The target is a Lar family restriction alleviation protein from Mailhella, possibly a single domain of it: MFKDSLKCCPFCGGEAEIRMDTDSSGGGLYVYAVCTGCGIHGAPAWAVPGVKERRAAVEEVARLWNRRVRCRKLS

The starting binder is a nanobody (VHH): QVQLQESGGGLVQAGGSLRLSCAASGNTDSINVMGWYRQAPGKEREFVAAIYFYGFTNYADSVKGRFTISRDNAKNTVYLQMNSLKPEDTAVYYCASDGGEYWGQGTQVTVSS

Backbone model:
């Protein structure tokens, strides 16, 4: 699901994914896009617990990642 | 549709500084991320730094604290300020953009002991 909403890496064209890490101070998740090829990542978005909150964070990070990037389909 | 032109390379003593520029021209309104790779002789190309259109930056661990990437949105130009240079920073530095489709021709940086 999340993988299908991300375009390729805006820097190198490699495959990208959404990652979610628990905040070390507790209380939520930080969500970010990352390239599995070159390793760059976008700015994280914070999500307090909740399905709607997590979905909103995913949509925000994907929007910034997907901004008009030409992608080549990976073999 | 996008042309990248690097400048600012040269010879510098260890501990010195250089500032690289990468000017983008052509269809630049859609560029999301611009940044730098480097390649030393006999080594694989290495990610150095990147900056998103909204200002967020990424750095390789080997350059954090010494290099700063910045962007002038009005000029569609990205800068790499390289401080505290070391001989191991010697490489050809390439500007890249647009999902890996556009690359500059490279600028040589040489750091002598």
């Amino acid at each position: 699901m999340f993988k299908d909403s991300l375009k390729c890496c805006p820097f190198c064209g490699g495959e990208a994914e959404i990652r979610m890490d628990t905040d070390s101070s507790g209380g939520g998740l930080y969500v970010y896009a990352v390239c599995t090829g070159c390793g760059i990542h976008g700015a994280p978005a914070w999500a307090v617990p909740g399905v709607k909150e997590r979905r909103a964070a995913v949509e925000e990070v994907a929007r910034l990642w997907n901004r008009r990037v030409r992608c080549r389909k990976l073999s | 549709q996008v042309q990248l032109q690097e400048s600012g390379g040269g010879l510098v003593q260890a501990g010195g500084s250089l500032r690289l520029s990468c000017a983008a021209s052509g269809n630049t309104d859609s560029i999301n991320v611009m940044g730098w790779y480097r390649q030393a002789p006999g080594k694989e190309r290495e990610f150095v730094a990147a900056i998103y259109f909204y200002g967020f930056t990424n750095y390789a661990d080997s350059v954090k604290g010494r290099f700063t990437i910045s962007r002038d949105n009005a000029k569609n130009t990205v800068y790499l300020q390289m401080n505290s240079l070391k001989p191991e920073d010697t490489a050809v530095y390439y500007c890249a953009s647009d999902g890996g489709e556009y690359w500059g021709q490279g600028t040589q940086v040489t750091v002598s002991s």

The site comprises the target's P10–F11 loop, strand residues I40 and H41, loop G42–P44, helical L64 and W65, and the loop from R67 onward. Binder CDR1, CDR3 and framework residues Y37 and F47 surround target P10 and F11, while CDR2 covers target I40–P44 and reaches the helix. Numbering is sequential along each chain, not an antibody scheme. All structures and binding effects described here are computed, and none is measured. Each variant is built from and compared with the reference, the best design so far.

S30V/F56M is predicted to be strongly deleterious, and the variant cannot be placed reliably. In the reference, binder S30 only grazes target R67 and R68, whereas binder F56 lies across target H41–P44. A flexible methionine may cover this stretch less well than a flat ring, although the effects are not separated.

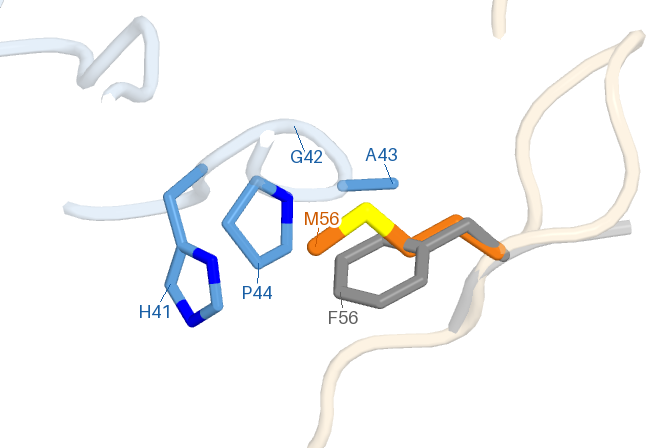
F56M, overlaid on the reference pose near target H41–P44, with the old side chain gray, the new one orange and the target blue. Dashes in these pictures mark polar contacts in a single prediction; the text goes by what most predictions agree on, which may be fewer bonds.

Y52N/F53D is also predicted to be strongly deleterious, leaving the binding mode uncertain. Binder Y52 hydrogen-bonds to the backbone of target H41 and G42 and rests against target W65, while binder F53 meets target L64 and R67. Small polar replacements probably sacrifice this nonpolar surface, even if aspartate could pair with arginine.

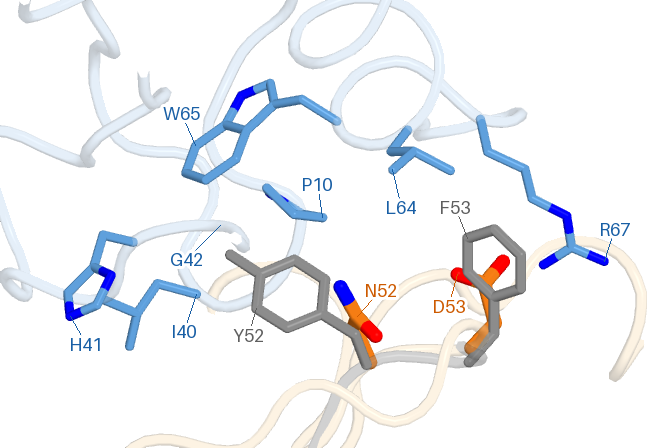
Y52N/F53D, overlaid on the reference pose near target H41, G42, L64, W65 and R67.

In CDR3, G99S/E101G is predicted to be deleterious and gives no dependable pose. Binder G99 makes a main-chain hydrogen bond with target P10, and binder E101 brushes target R70. Altered loop flexibility or the lost negative charge could be responsible.

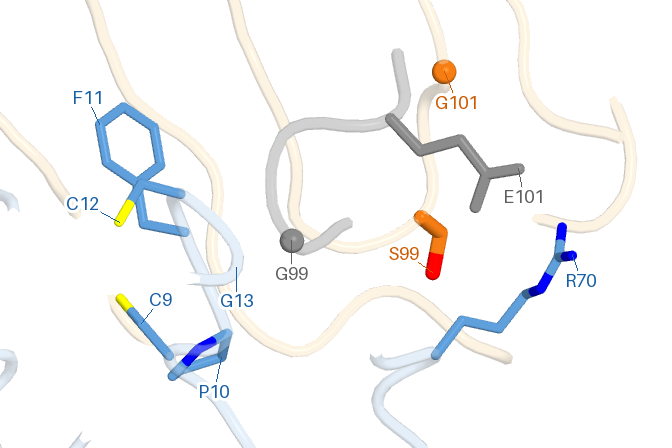
G99S/E101G, overlaid on the reference pose near target C9–G13 and R70.

For I31S/Y52R, the predicted effect is strongly deleterious, with no settled placement. Binder I31 bonds to target R67 through its backbone, which serine could also do. The likelier cause is arginine, which replaces the ring beside target H41 and W65 with a flexible, charged chain.

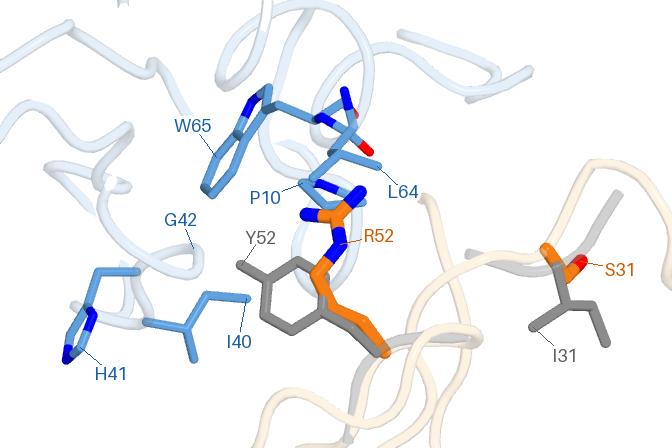
I31S/Y52R, overlaid on the reference pose near target H41, G42, L64 and W65.

D29E/G35A is predicted to be deleterious, and its pose is unresolved. Binder D29 and G35 make only marginal contact with target R67 and F11, respectively. These contacts explain little, though an added methyl group might crowd target F11.

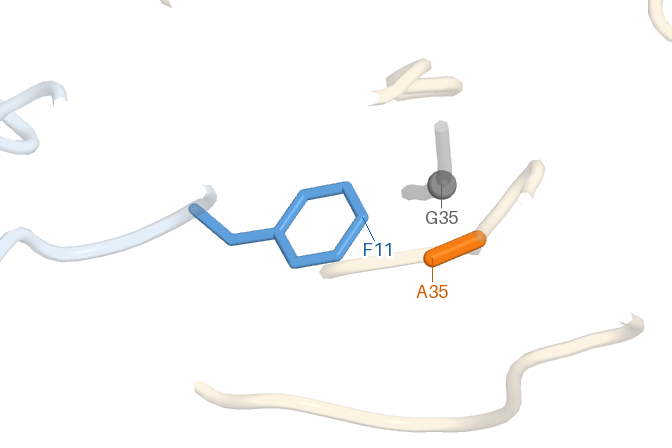
G35A beside target F11.

Y52F/G99K is predicted to be neutral, and the reference is unchanged. Without the hydroxyl, binder F52 loses the hydrogen bonds to target H41 and G42, but it still lies against both and W65, and adds I40. Binder K99 trades the bond with target P10 for faint contacts with target R68, V69 and R72. Binder G100 loses its bond with target F11, while binder D98 settles against target P10. Gains and losses may cancel.

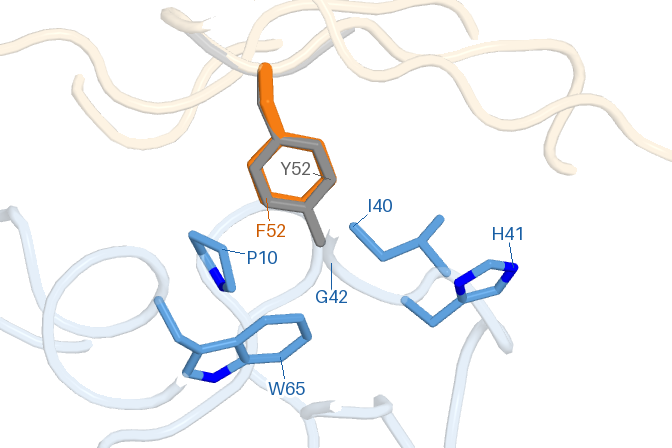
Y52F among target P10, I40, H41, G42 and W65.

V33Y/Y52F is predicted to be deleterious and yields no trustworthy complex. Binder V33 sits against target P10 and F11. Since Y52F was accommodated in the preceding variant, the bulky tyrosine at position 33 is the more plausible cause.

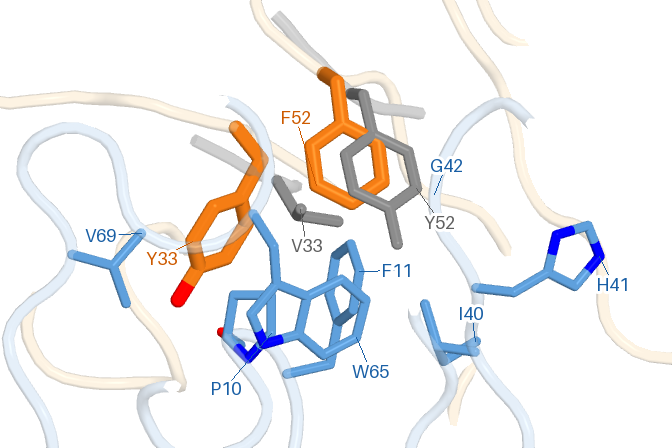
V33Y/Y52F near target P10, F11, I40–G42 and W65.

Y52F/D98N is predicted to be beneficial and becomes the reference. Binder F52 again exchanges hydrogen bonds for wider contact, including target I40, suggesting that the ring matters more than the hydroxyl. Binder N98 remains peripheral, skimming target P10, F11 and R68 where aspartate skimmed P10 and R70. Binder D29 also gains a backbone hydrogen bond to target R68. Neither substitution is tested alone, so the credit belongs to the pair.

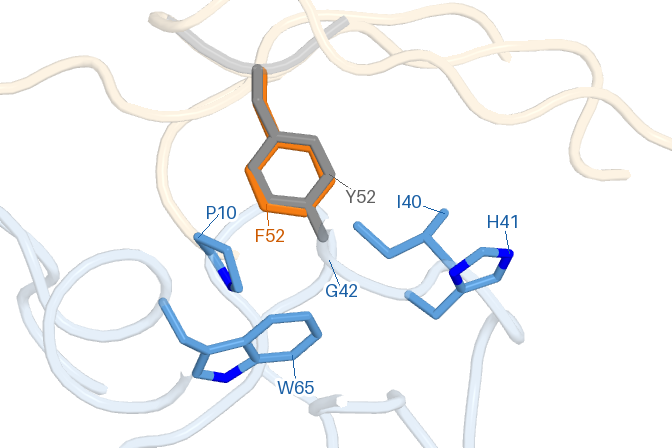
Y52F with target P10, I40, H41, G42 and W65.

The predicted effect of F53Y/Y54M is deleterious. Binder Y53 keeps contact with target R67 and adds R68, and binder N32 now rests against target R67. However, binder M54 only grazes target A43, whereas tyrosine hydrogen-bonded to its backbone and lay against both A43 and L64. That loss probably outweighs the gains.

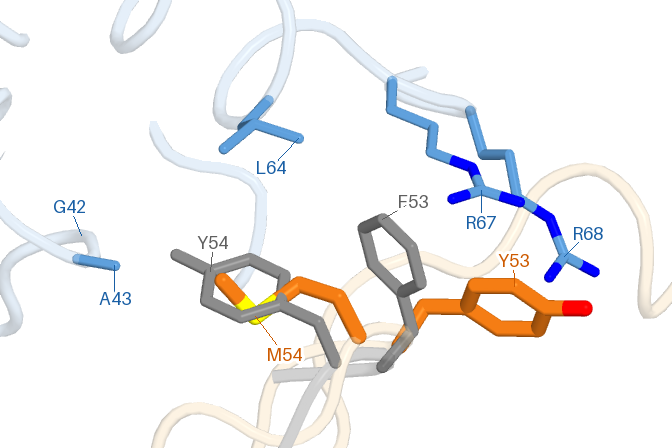
F53Y/Y54M near target G42, A43, L64, R67 and R68.

N32W/F56S is predicted to be strongly deleterious, with no reliable pose. Binder N32 lies against target P10 and hydrogen-bonds to the backbone of target L64, W65 and R67, a network that bulky tryptophan is unlikely to reproduce. Serine also removes the ring covering target H41–P44, so either change could suffice.

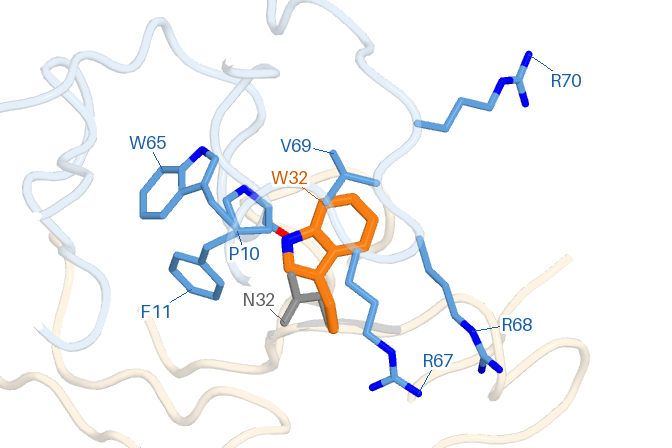
N32W, overlaid on the reference pose near target P10, F11, W65 and R67–R70.

N58R/G100L is likewise predicted to be strongly deleterious, and the variant cannot be positioned with confidence. Binder N58 contacts target I40 and H41, bonding to the latter's backbone, and binder G100 forms a main-chain bond with target F11. Larger side chains may obstruct these close approaches.

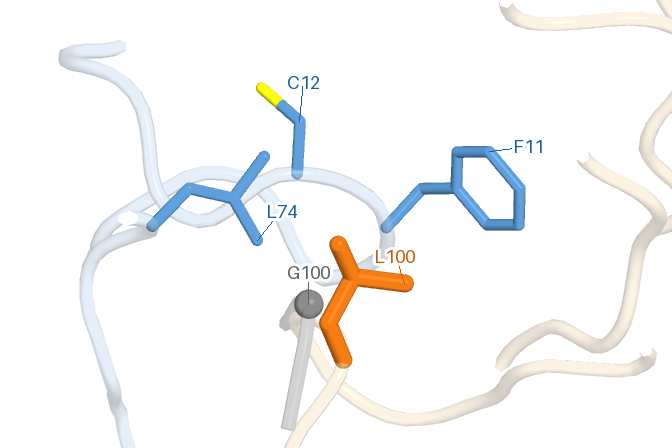
G100L near target F11, C12 and L74.

With N32Y/F52Q, the prediction is strongly deleterious and the pose indeterminate. A large ring again replaces the binder amide that bonds to the end of the target helix, while polar glutamine replaces the ring against target I40–G42 and W65. Both are plausible mismatches.

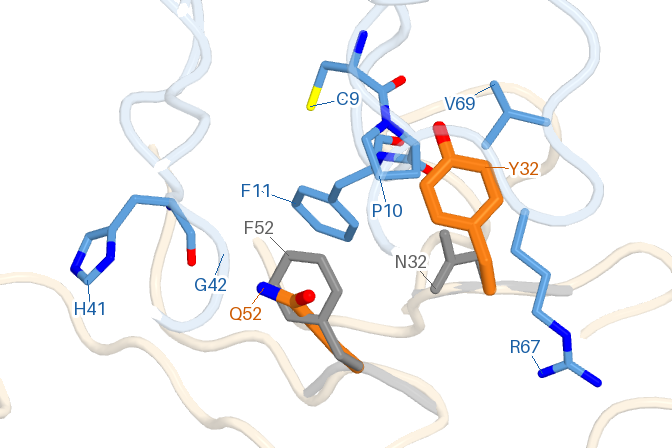
N32Y/F52Q, overlaid on the reference pose near target P10, F11, H41, G42 and R67.

D29Q/G35K is predicted to be strongly deleterious and gives no credible placement. Binder D29 bonds to target R68 through its backbone, which glutamine retains, although the charge is lost. Lysine at position 35 would put bulk and charge beside hydrophobic target F11, probably the greater problem.

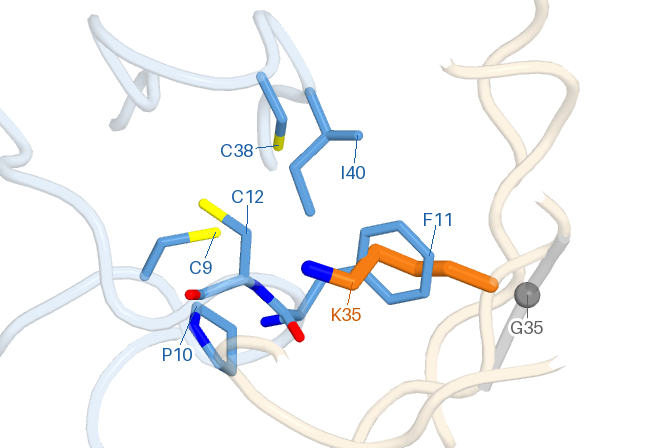
G35K, overlaid on the reference pose near target C9–C12, C38 and I40.

S30P/Y102S is predicted to be beneficial and is carried forward as the new reference. Binder P30 rests against target R68, which serine only brushed, although binder D29 loses its bond to that residue. Proline may supply nonpolar surface and stiffen CDR1. Binder position 102 has no persistent target contact before or after, but an indirect contribution remains possible.

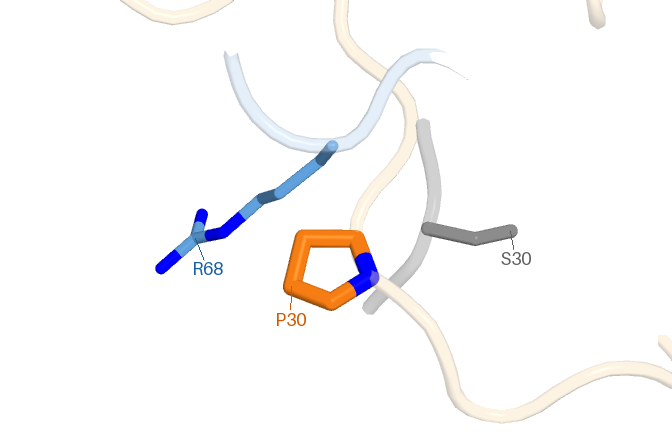
S30P beside target R68.

F52S/F56I is predicted to be strongly deleterious, leaving the complex poorly defined. It removes binder rings that together cover target I40–P44 and W65. Serine is probably too small, and branched isoleucine may match this surface poorly despite being hydrophobic.

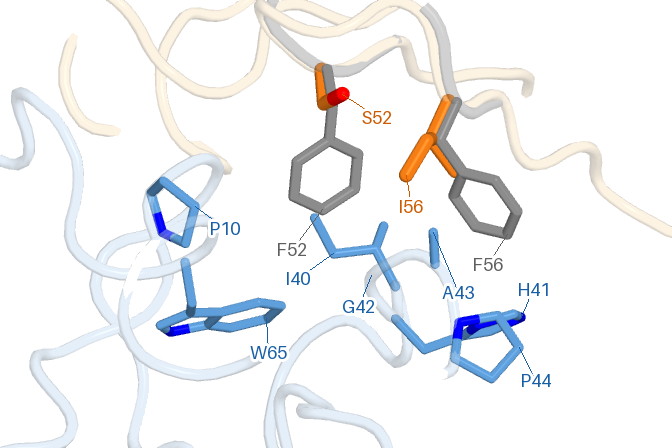
F52S/F56I, overlaid on the reference pose near target I40–P44 and W65.

M34F/S97I is predicted to be deleterious. Both binder positions still only skim target F11, with I97 also brushing target P10, and a main-chain bond from binder G99 shifts from target G13 to F11. The added bulk gains no firm contact and may displace CDR3, but the contacts offer no clear explanation.

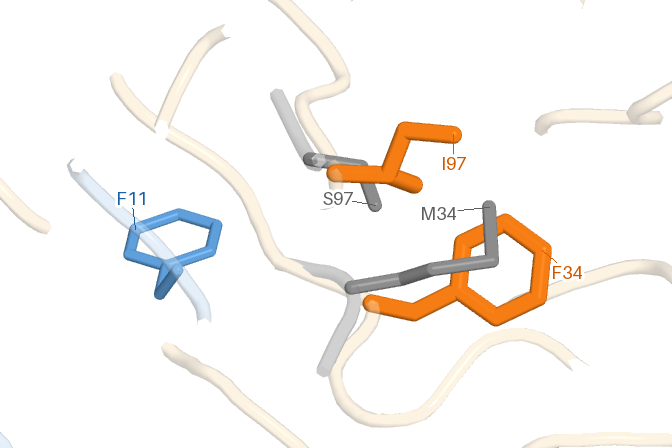
M34F/S97I near target F11.

F53L/Y54H is predicted to be strongly deleterious. Binder L53 keeps target R67 but loses L64, and binder H54 keeps target L64 but loses both contact and hydrogen bond with A43. New contacts from binder N32 to target R67 and binder A50 to target F11 do not compensate. As with methionine at position 54, losing the tyrosine's link to target A43 appears costly.

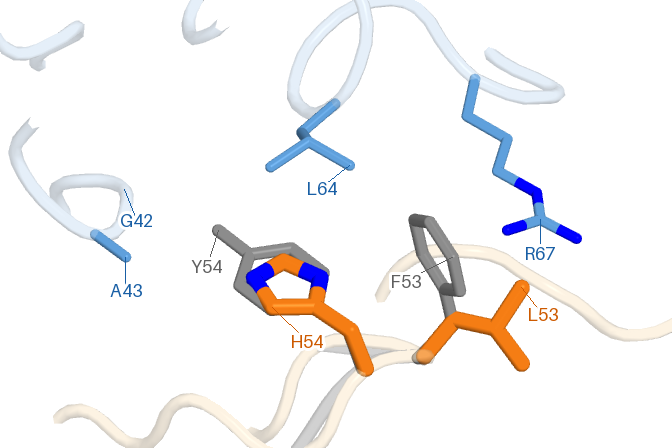
F53L/Y54H near target G42, A43, L64 and R67.

D29E/A50V is predicted to be strongly deleterious, with no convincing pose. Binder D29 now has no lasting target contact, and binder A50 just reaches target I40. Valine may crowd that spot, though D29E appears in an earlier deleterious variant and cannot be excluded.

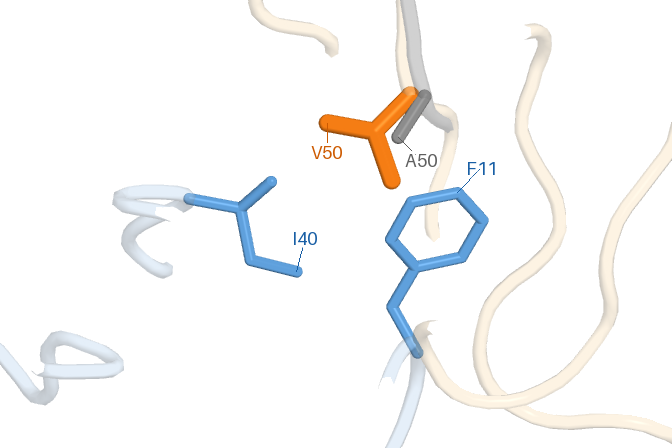
A50V, overlaid on the reference pose near target F11 and I40.

The best design overall carries S30P/Y52F/D98N/Y102S. It is predicted to bind far better than the start, with moderate confidence in the modelled interface.

Its sequence is: QVQLQESGGGLVQAGGSLRLSCAASGNTDPINVMGWYRQAPGKEREFVAAIFFYGFTNYADSVKGRFTISRDNAKNTVYLQMNSLKPEDTAVYYCASNGGESWGQGTQVTVSS

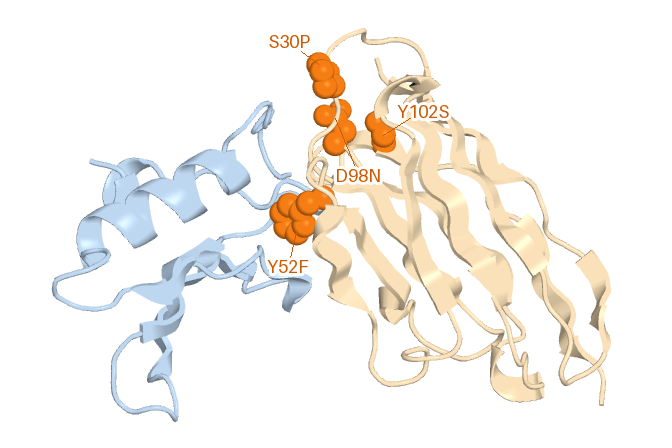
The final complex, with the target pale blue, the binder pale orange and side chains that differ from the start as orange spheres.

For this target, the predictions favor an aromatic CDR2: phenylalanine at binder position 52 against target I40–G42 and W65, F53 against target L64 and R67, Y54 bonding to target A43, and F56 across target H41–P44. Compact amides at binder positions 32 and 58 suit the target backbone at the helix end and at H41. Binder V33, Y37, F47 and A96 provide a hydrophobic seat for target F11, while binder G99 and G100 bond to that loop through their main chains, although lysine at 99 is tolerated in one pairing. At the periphery, P30 with S102 is favored, as is N98 with F52. The predictions disfavor replacing the CDR2 rings with smaller, aliphatic or charged side chains, and adding bulk at binder positions 32–35, 50, 58, 97 or 100. Because every variant pairs substitutions, these preferences for individual positions remain inferences.